The problem here is a surface that asks for two kinds of chemistry at once. The target is a DUF1795 domain-containing protein from Acidobacteriota, and the binder is a nanobody, a single antibody domain that reaches its target mainly through three loops, CDR1 to CDR3. Everything reported below, structures and outcomes alike, is calculated; none of it has been measured. Residues are numbered sequentially along each chain as shown.

Target sequence: MRTWALPLLCTVCLFAESAAGVRWTAPAGWKSEGTRPMRAASYAVPATQPDTENGECVVYFFGAGQGGGIEANIERWKGQFQSAGKPPAAKVNKKTVNTLAVTTVDMSGTYTGMGGPMAVQKTARPGYRLLGAIIEAPGGNLFVKFTGPAKTVGANQQRFEQFVASFRKN

Starting binder sequence: QVQLVESGGGLVQPGRSLRLSCAASGYTFSEDVIAWYRQAPGKQRELVASITSALNTYYADSVKGRFTISRDNGKNTVYLQMNSLKPEDTAVYYCNVVLNDYWGQGTQVTVSS

This is the structural model for those sequences.
Amino acid sequence: MRTWALPLLCTVCLFAESAAGVRWTAPAGWKSEGTRPMRAASYAVPATQPDTENGECVVYFFGAGQGGGIEANIERWKGQFQSAGKPPAAKVNKKTVNTLAVTTVDMSGTYTGMGGPMAVQKTARPGYRLLGAIIEAPGGNLFVKFTGPAKTVGANQQRFEQFVASFRKN
Amino acid sequence: QVQLVESGGGLVQPGRSLRLSCAASGYTFSEDVIAWYRQAPGKQRELVASITSALNTYYADSVKGRFTISRDNGKNTVYLQMNSLKPEDTAVYYCNVVLNDYWGQGTQVTVSS
């Protein structure tokens, strides 16, 4: 007699492949971790040998007009990396994807993010890469952040590009 | 050099209130989305509340109606007012700047008779 509660939760998870008036398709092999507040999607990206850490790709959404501007977010993400002791150069491209304005970002270096609240040491992670996309959707901007060890991110660059190319209006 | 410092935690009896503060140094809040997370021993970290620069808020179902998040960008501080505290609210509470991956060291909240 409890069948309705469980299937309904699973069905809602399927609709989580959309936010802000757009939808997308996750690349094969990326493991969805479902939706959470502020995270319209989260994917674990399997490590590529010799890396041992998975990559992570998150689609953030904070509502119309929220999350900050495009340039502010590029600078914010650059601030999470160091190359020779300073923020790295980022490769930034603007394009149109299925009528959506998209800004993509590519940077590499030592990742200096804190690694979450349970980290007792703030160990720098050399050899990291970020592939980002800021997607201007009808319901507000989506902030796509794919981070991880550089070999793993590099091995998945085409999948990330296909992922971004799949975003389209509902 | 960026630091988020949580304060205001403590030991309180059920039904009482606490106000947590998160003050930033080396970083100035502006268009940031700020969140409070909590983690009890042996449990996964969970989002408690968040607030955008336009003051749009989110609350977890378990705290909705009891907790209030607010921000004062002029003081570079975010607050969590926690009313009607329950033993289930016992956790370390962390402040987070969502898109920057900045976290505080946490403040312990213990609700116990």

On the target, Met38, Tyr60, Phe62 and Phe143 offer a greasy, partly aromatic patch. Close by sit polar Gln66 and Gln80 and the positive charge of Arg76, while loops rich in glycine and proline offer few side chains to grip. A binder must bury nonpolar groups on the patch and still satisfy its polar rim.

In the starting model, binder Val98 and Leu99 in CDR3 cover the patch, with Val33 of CDR1 against Phe62. Binder Asp32 forms a salt bridge with Arg76, Thr52 hydrogen-bonds Gln66, and Asp101 hydrogen-bonds Tyr111. Framework residues Arg45, Leu47 and Trp103 lean on the target's proline-containing loops. This design is the first incumbent.

## Trial 1: A35F

Binding by the A35F variant is predicted to trail that of the incumbent by a wide margin. Ala35, in CDR1, makes only a marginal contact with target Met38. With Phe35 the model offers no trustworthy placement, so no new contacts can be read. The likely difficulty is size: a bulky aromatic ring replaces one of the smallest side chains. The starting design remains the incumbent.

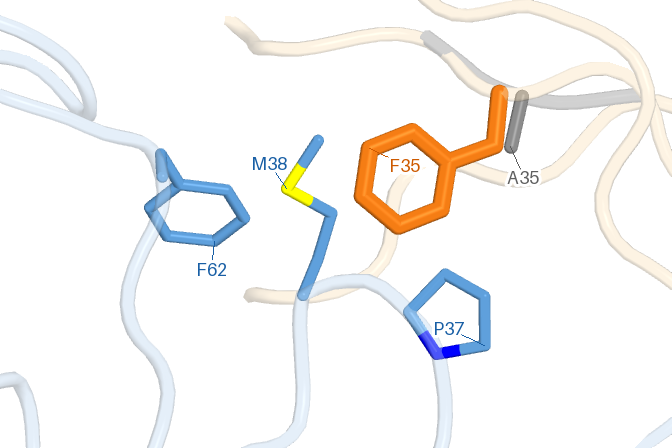
Close-up of A35F, with the old side chain in gray, the new one in orange, and target residues Pro37, Met38 and Phe62 in blue. These views use one predicted model apiece and draw its polar contacts as dashes; a bond that most other predictions lack is treated as absent in the text.

## Trial 2: V98P

Assessed V98P; the binder is predicted to outperform the incumbent. Val98, in CDR3, touches target Met38, Tyr60 and Phe62, whereas Pro98 keeps only Met38. Elsewhere, binder Ser53 gains a hydrogen bond to Gln66, and Leu99 now packs against Trp77, its backbone hydrogen bond moving from Gln80 to Trp77. Glu31 loses Gly68, and Leu99 loses its packing on Arg76. The new contacts around the loop may outweigh the lost ones. V98P is carried forward.

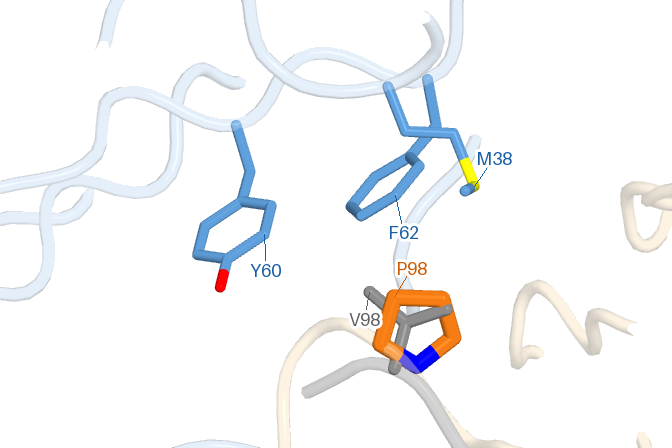
Close-up of V98P, with target residues Met38, Tyr60 and Phe62.

## Trial 3: V33T

If V33T is tested, it should come out behind the incumbent, as the prediction has it. Val33, in CDR1, rests on target Phe62. Thr33 is similar in size but more polar, and it touches both Phe62 and Met38. On contacts alone this looks like no loss, so they do not explain the result. Val33 stays.

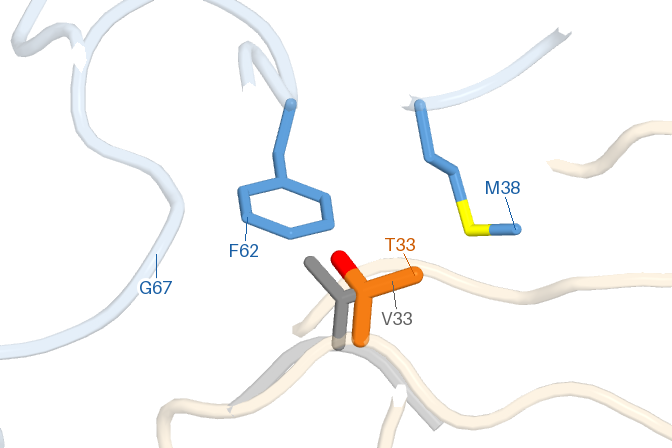
Close-up of V33T, with target residues Met38, Phe62 and Gly67.

## Trial 4: N100Q + Y102M

Binder with N100Q + Y102M — predicted to be a stronger hit than the incumbent. Both positions are in CDR3. Asn100 hydrogen-bonds target Asn73, packs on Arg76, and uses its backbone to hydrogen-bond Gln80; Gln100 keeps all three. Tyr102 gives up a hydrogen bond to the backbone of Arg76 and its packing on Gln80, leaving Met102 with only slight contact to Gln80 and Met114. The listed contacts do not account for the gain, and the pair cannot be separated here. Both substitutions are carried forward.

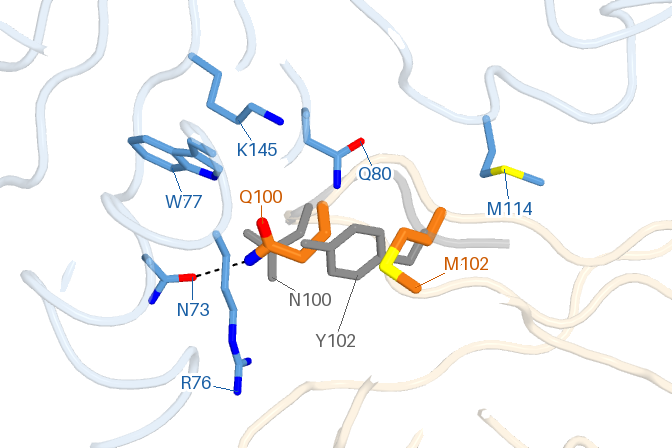
Close-up of N100Q and Y102M, with target residues Asn73, Arg76, Trp77, Gln80, Met114 and Lys145.

## Trial 5: Y27Q + D32V + L99W

Here is the call for Y27Q + D32V + L99W: predicted binding is sharply down. In the incumbent, Tyr27 of CDR1 hydrogen-bonds and packs on target Arg76, and Asp32 forms a salt bridge with the same residue. Leu99 of CDR3 sits among Tyr60, Phe62, Trp77 and Phe143, its backbone hydrogen-bonding Trp77 and Lys145. The model cannot place the new side chains reliably. Replacing Asp32 with Val removes a charge that suits Arg76, which may contribute, but the three effects are not separable. The incumbent stands.

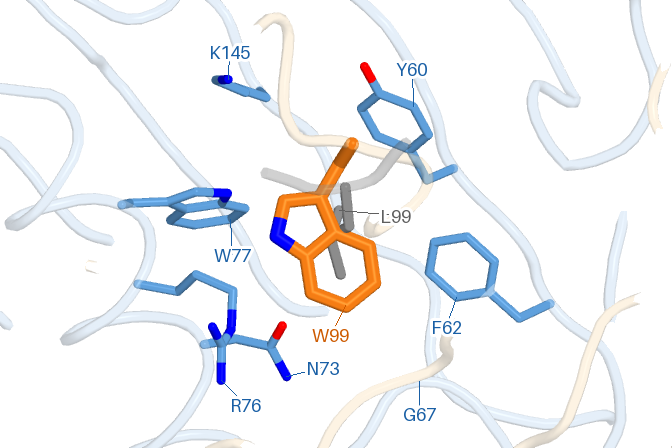
Close-up of L99W, with target residues Tyr60, Phe62, Gly67, Asn73, Arg76, Trp77 and Lys145.

## Trial 6: D32W

With D32W in place, the binder is predicted to underperform the incumbent. Asp32 pairs its negative charge with target Arg76. Trp32 instead lies against Ala72, Asn73 and Arg76, and Gln100 gains a hydrogen bond to the backbone of Trp77. In exchange, Tyr27 loses its hydrogen bond to Arg76, Tyr94 its contact with Pro117, and Trp103 its contact with Gly116. Aromatic surface probably does not repay the lost charge pairing. Asp32 stays.

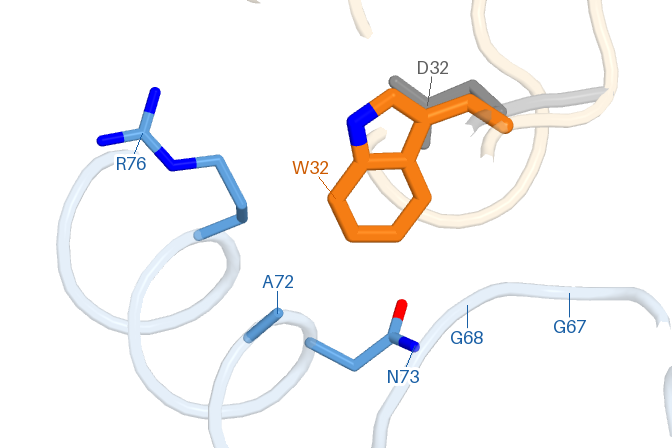
Close-up of D32W, with target residues Gly67, Gly68, Ala72, Asn73 and Arg76.

## Trial 7: V33M + Q100L

Binding by the V33M + Q100L variant is predicted to trail that of the incumbent badly. Val33 contacts target Phe62; Gln100 hydrogen-bonds Asn73 and packs on Arg76, with its backbone bonded to Gln80. Neither replacement has a dependable position in the model. Leu100 cannot form the side-chain hydrogen bond to Asn73, a plausible part of the loss, though V33M may matter as much. Nothing is carried forward.

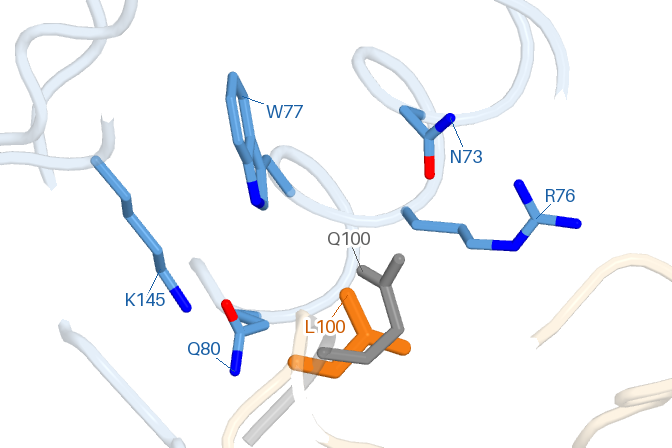
Close-up of Q100L, with target residues Asn73, Arg76, Trp77, Gln80 and Lys145.

## Trial 8: E31R + S53K + P98V

Assessed E31R + S53K + P98V; the binder is predicted to underperform the incumbent by a large margin. Glu31 of CDR1 merely grazes target Gly67, Gly68 and Gly69. Ser53 of CDR2 hydrogen-bonds Gln66 through both side chain and backbone, and Pro98 packs on Met38. The modelled interface is too uncertain to show what replaces these contacts. Lys53 is much larger than Ser53 and may disturb the fit at Gln66, but no single substitution can be blamed. The incumbent is unchanged.

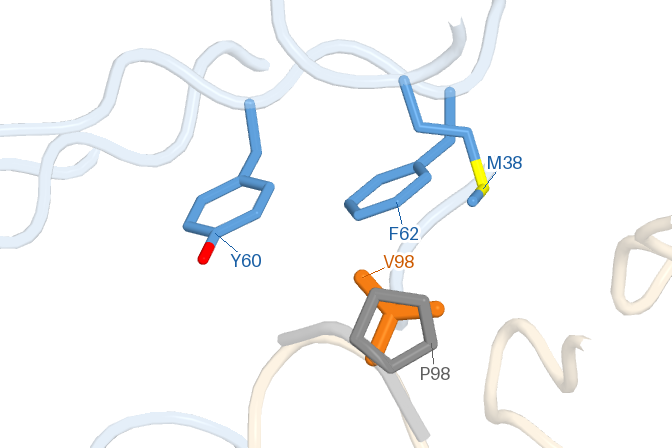
Close-up of P98V, with target residues Met38, Tyr60 and Phe62.

## Trial 9: T28A

If T28A is tested, it should come out about level with the incumbent, according to the prediction. Thr28, in CDR1, meets target Arg76 through a backbone hydrogen bond, and Ala28 makes the same bond. Since the side chain has no listed role, losing its hydroxyl probably costs little. With no clear advantage, T28A is not carried forward.

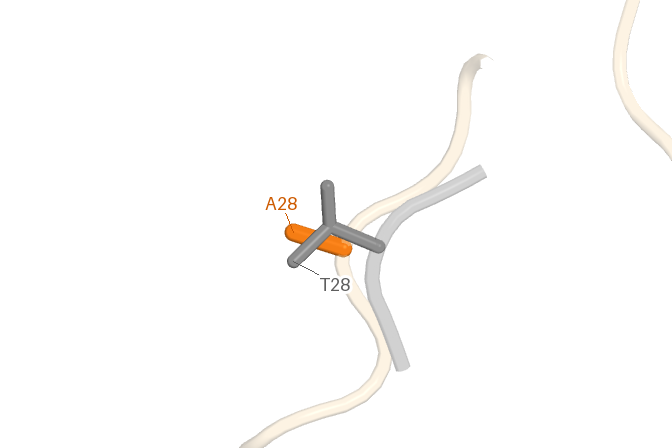
Close-up of T28A, where no target residue is close enough to be drawn.

## Trial 10: D101Y

Binder with D101Y — predicted to be a far weaker hit than the incumbent. Asp101, in CDR3, hydrogen-bonds target Tyr111 and also forms a backbone-to-backbone hydrogen bond with Met114. Tyr101 loses both and packs on Met114 instead, while neighboring Trp103 loses its own contact with Met114. A large aromatic side chain seems a poor substitute for a small acid here. Asp101 stays.

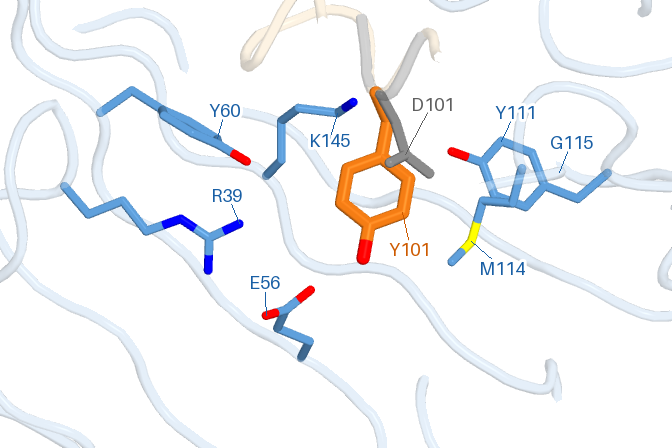
Close-up of D101Y, with target residues Arg39, Glu56, Tyr60, Tyr111, Met114, Gly115 and Lys145.

## Trial 11: Y27E + V33T + A54S

Here is the call for Y27E + V33T + A54S: predicted binding is up. In CDR1, Tyr27 hydrogen-bonds and packs on target Arg76; Glu27 forms a salt bridge with it. Thr33 touches Met38 as well as Phe62, where Val33 touches only Phe62. In CDR2, Ser54 keeps the backbone hydrogen bond that Ala54 makes to Gln66 and adds one from its side chain. The added charge pairing and polar contact plausibly help, but the gain belongs to the set; V33T alone was predicted to be worse on an earlier incumbent. All three are carried forward.

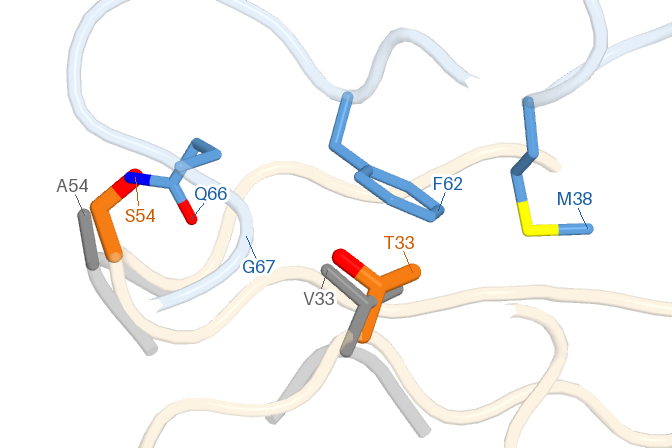
Close-up of V33T and A54S, with target residues Met38, Phe62, Gln66 and Gly67.

## Trial 12: M102Y

With M102Y in place, the binder is predicted to match the incumbent, near enough. Met102, in CDR3, has only faint contact with target Arg76 and Gln80. Tyr102 packs more firmly on Gln80, yet this brings no clear benefit. The side chain here may simply contribute little. Met102 stays.

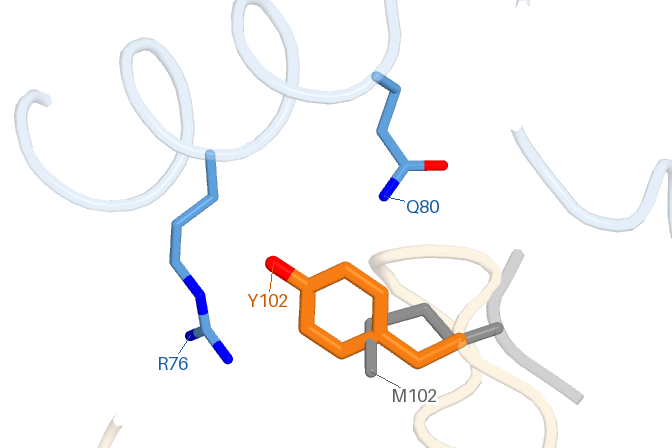
Close-up of M102Y, with target residues Arg76 and Gln80.

## Trial 13: L99W

Binding by the L99W variant is predicted to trail that of the incumbent by a wide margin. Leu99 sits on target Tyr60, Phe62, Trp77 and Phe143, while its backbone hydrogen-bonds Trp77 and Lys145. Trp99 leaves the model without a credible pose. It is nonpolar enough for such surroundings, so its size is the likelier problem. Tested alone, the substitution is unfavorable, and Leu99 stays.

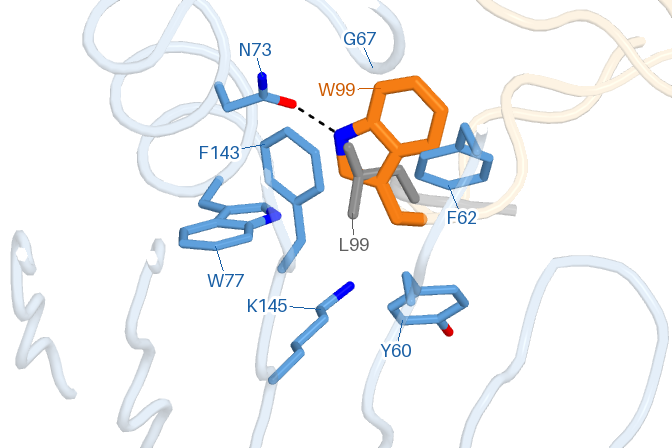
Close-up of L99W, with target residues Tyr60, Phe62, Gly67, Asn73, Trp77, Phe143 and Lys145.

## Trial 14: T33V + P98I + Q100N

Assessed T33V + P98I + Q100N; the binder is predicted to underperform the incumbent heavily. Thr33 contacts target Met38 and Phe62, and Pro98 contacts Met38. Gln100 hydrogen-bonds Asn73 and Trp77 and packs on Arg76, its backbone reaching Gln80. None of the replacements can be located with confidence. Asn100 is shorter than Gln100 and may reach less well, but the trial does not isolate it. The incumbent stands.

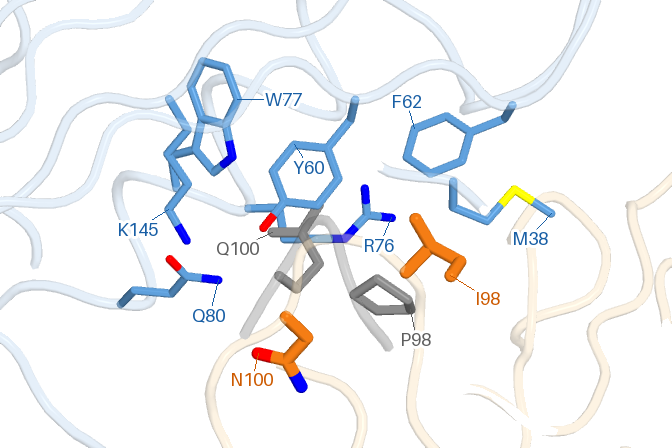
Close-up of Q100N and P98I, with target residues Met38, Tyr60, Phe62, Arg76, Trp77, Gln80 and Lys145.

## Trial 15: T52N

If T52N is tested, it should come out roughly level with the incumbent, by this prediction. Thr52, in CDR2, packs on target Gln66. Asn52 keeps that contact and adds a hydrogen bond to the backbone of Phe62, but Trp103 loses its packing on Pro117. The polar gain and the nonpolar loss may cancel. T52N is not carried forward.

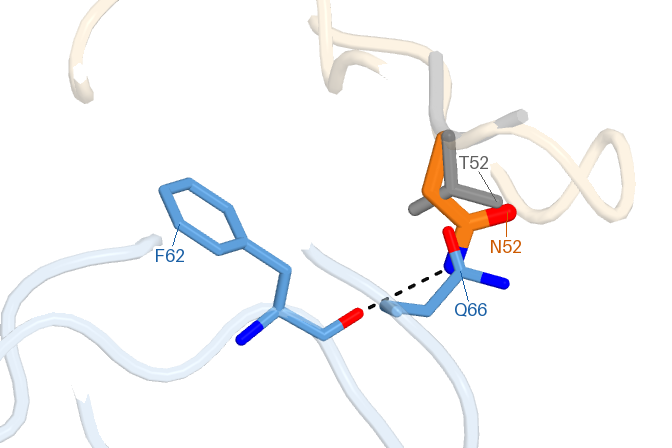
Close-up of T52N, with target residues Phe62 and Gln66.

## Trial 16: E27Y + Q100N + M102Y

Binder with E27Y + Q100N + M102Y — predicted to be a much weaker hit than the incumbent. Glu27 gives up its salt bridge with target Arg76, and Tyr27 only packs there. Asn100 keeps the contacts with Asn73, Arg76 and Gln80 but loses the hydrogen bond to Trp77. Tyr102, like Met102, makes only slight contact. The lost charge pair may matter, and M102Y alone was roughly neutral, yet the other two remain entangled. The incumbent stays.

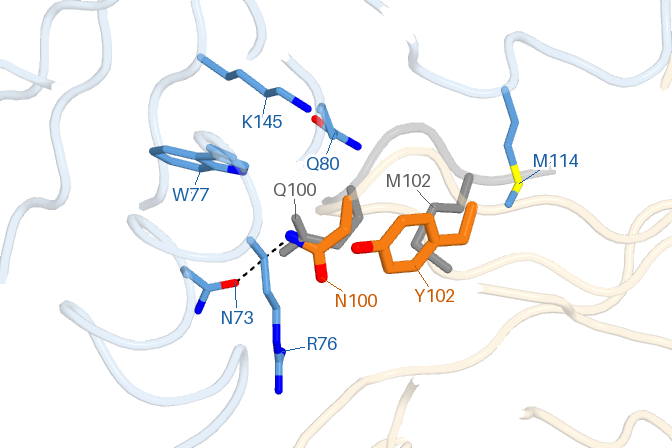
Close-up of Q100N and M102Y, with target residues Asn73, Arg76, Trp77, Gln80, Met114 and Lys145.

## Trial 17: L99M + Q100E

Here is the call for L99M + Q100E: predicted binding is steeply down. Leu99 fills the site formed by target Tyr60, Phe62, Trp77 and Phe143, and neighboring Gln100 bonds to Asn73 and Trp77 while resting on Arg76. The model gives neither Met99 nor Glu100 a reliable position. A negative charge near Arg76 might have been expected to help, so the contacts leave this result unexplained. Neither substitution is kept.

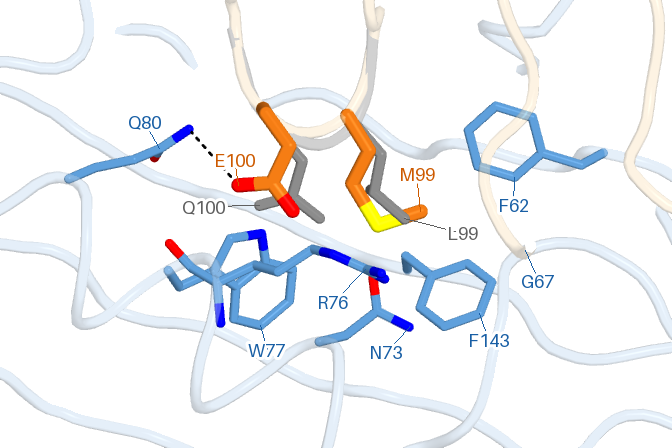
Close-up of L99M and Q100E, with target residues Phe62, Gly67, Asn73, Arg76, Trp77, Gln80 and Phe143.

## The final design

The overall best is the variant from trial 11, carrying Y27E, V33T, A54S, V98P, N100Q and Y102M. It is predicted to bind far better than the starting design, and its modelled interface is confident.

Final binder sequence: QVQLVESGGGLVQPGRSLRLSCAASGETFSEDTIAWYRQAPGKQRELVASITSSLNTYYADSVKGRFTISRDNGKNTVYLQMNSLKPEDTAVYYCNVPLQDMWGQGTQVTVSS

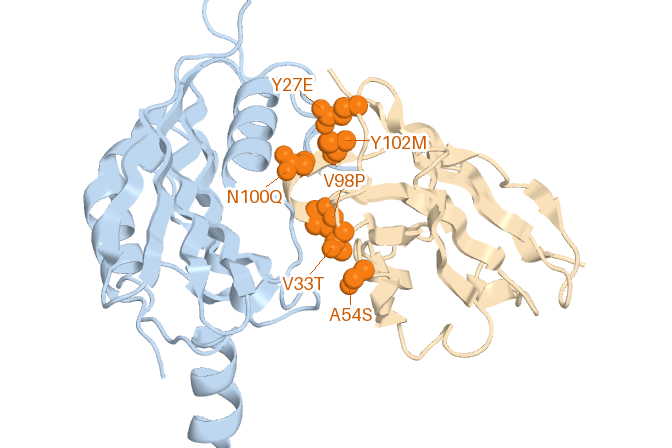
The whole final complex, with the target in pale blue, the binder in pale orange, and the side chains that differ from the start as orange spheres.

## What this target wants from a binder

The predictions favor a compact nonpolar residue at the center of CDR3. Leu99 meets target Tyr60, Phe62, Trp77 and Phe143, and Trp in its place is strongly disfavored even when tested alone. Met99 appears only in a poor pair, so its own effect is open. At position 98, Pro is preferred to Val in a direct comparison; returning to Val, or trying Ile, occurs only within unfavorable groups.

Around this core, the predictions favor acids facing Arg76. Asp32 is better supported than Trp32, and Glu27 belongs to a favorable set, though its separate contribution is unknown. Asp101 should stay, since Tyr there forfeits the hydrogen bond to Tyr111. Gln100 suits the polar edge near Asn73 and Trp77; Leu, Asn and Glu all appear there in losing combinations, which is suggestive but not decisive.

In CDR2, small polar side chains at 53 and 54 suit Gln66, although neither has been tested alone. Position 33 remains ambiguous: Thr is unfavorable by itself in one background but part of a successful set in another. Positions 28, 52 and 102 tolerate the single changes tried, so they look like poor places to seek large gains.

What to avoid is bulk where the fit appears tight, notably Phe35 and Trp99, and aromatic replacements for the acids at 32 and 101. Framework residues Arg45, Leu47 and Trp103 also touch the target's loops in the final model, but no substitution tests them, so keeping them is a precaution rather than a demonstrated need.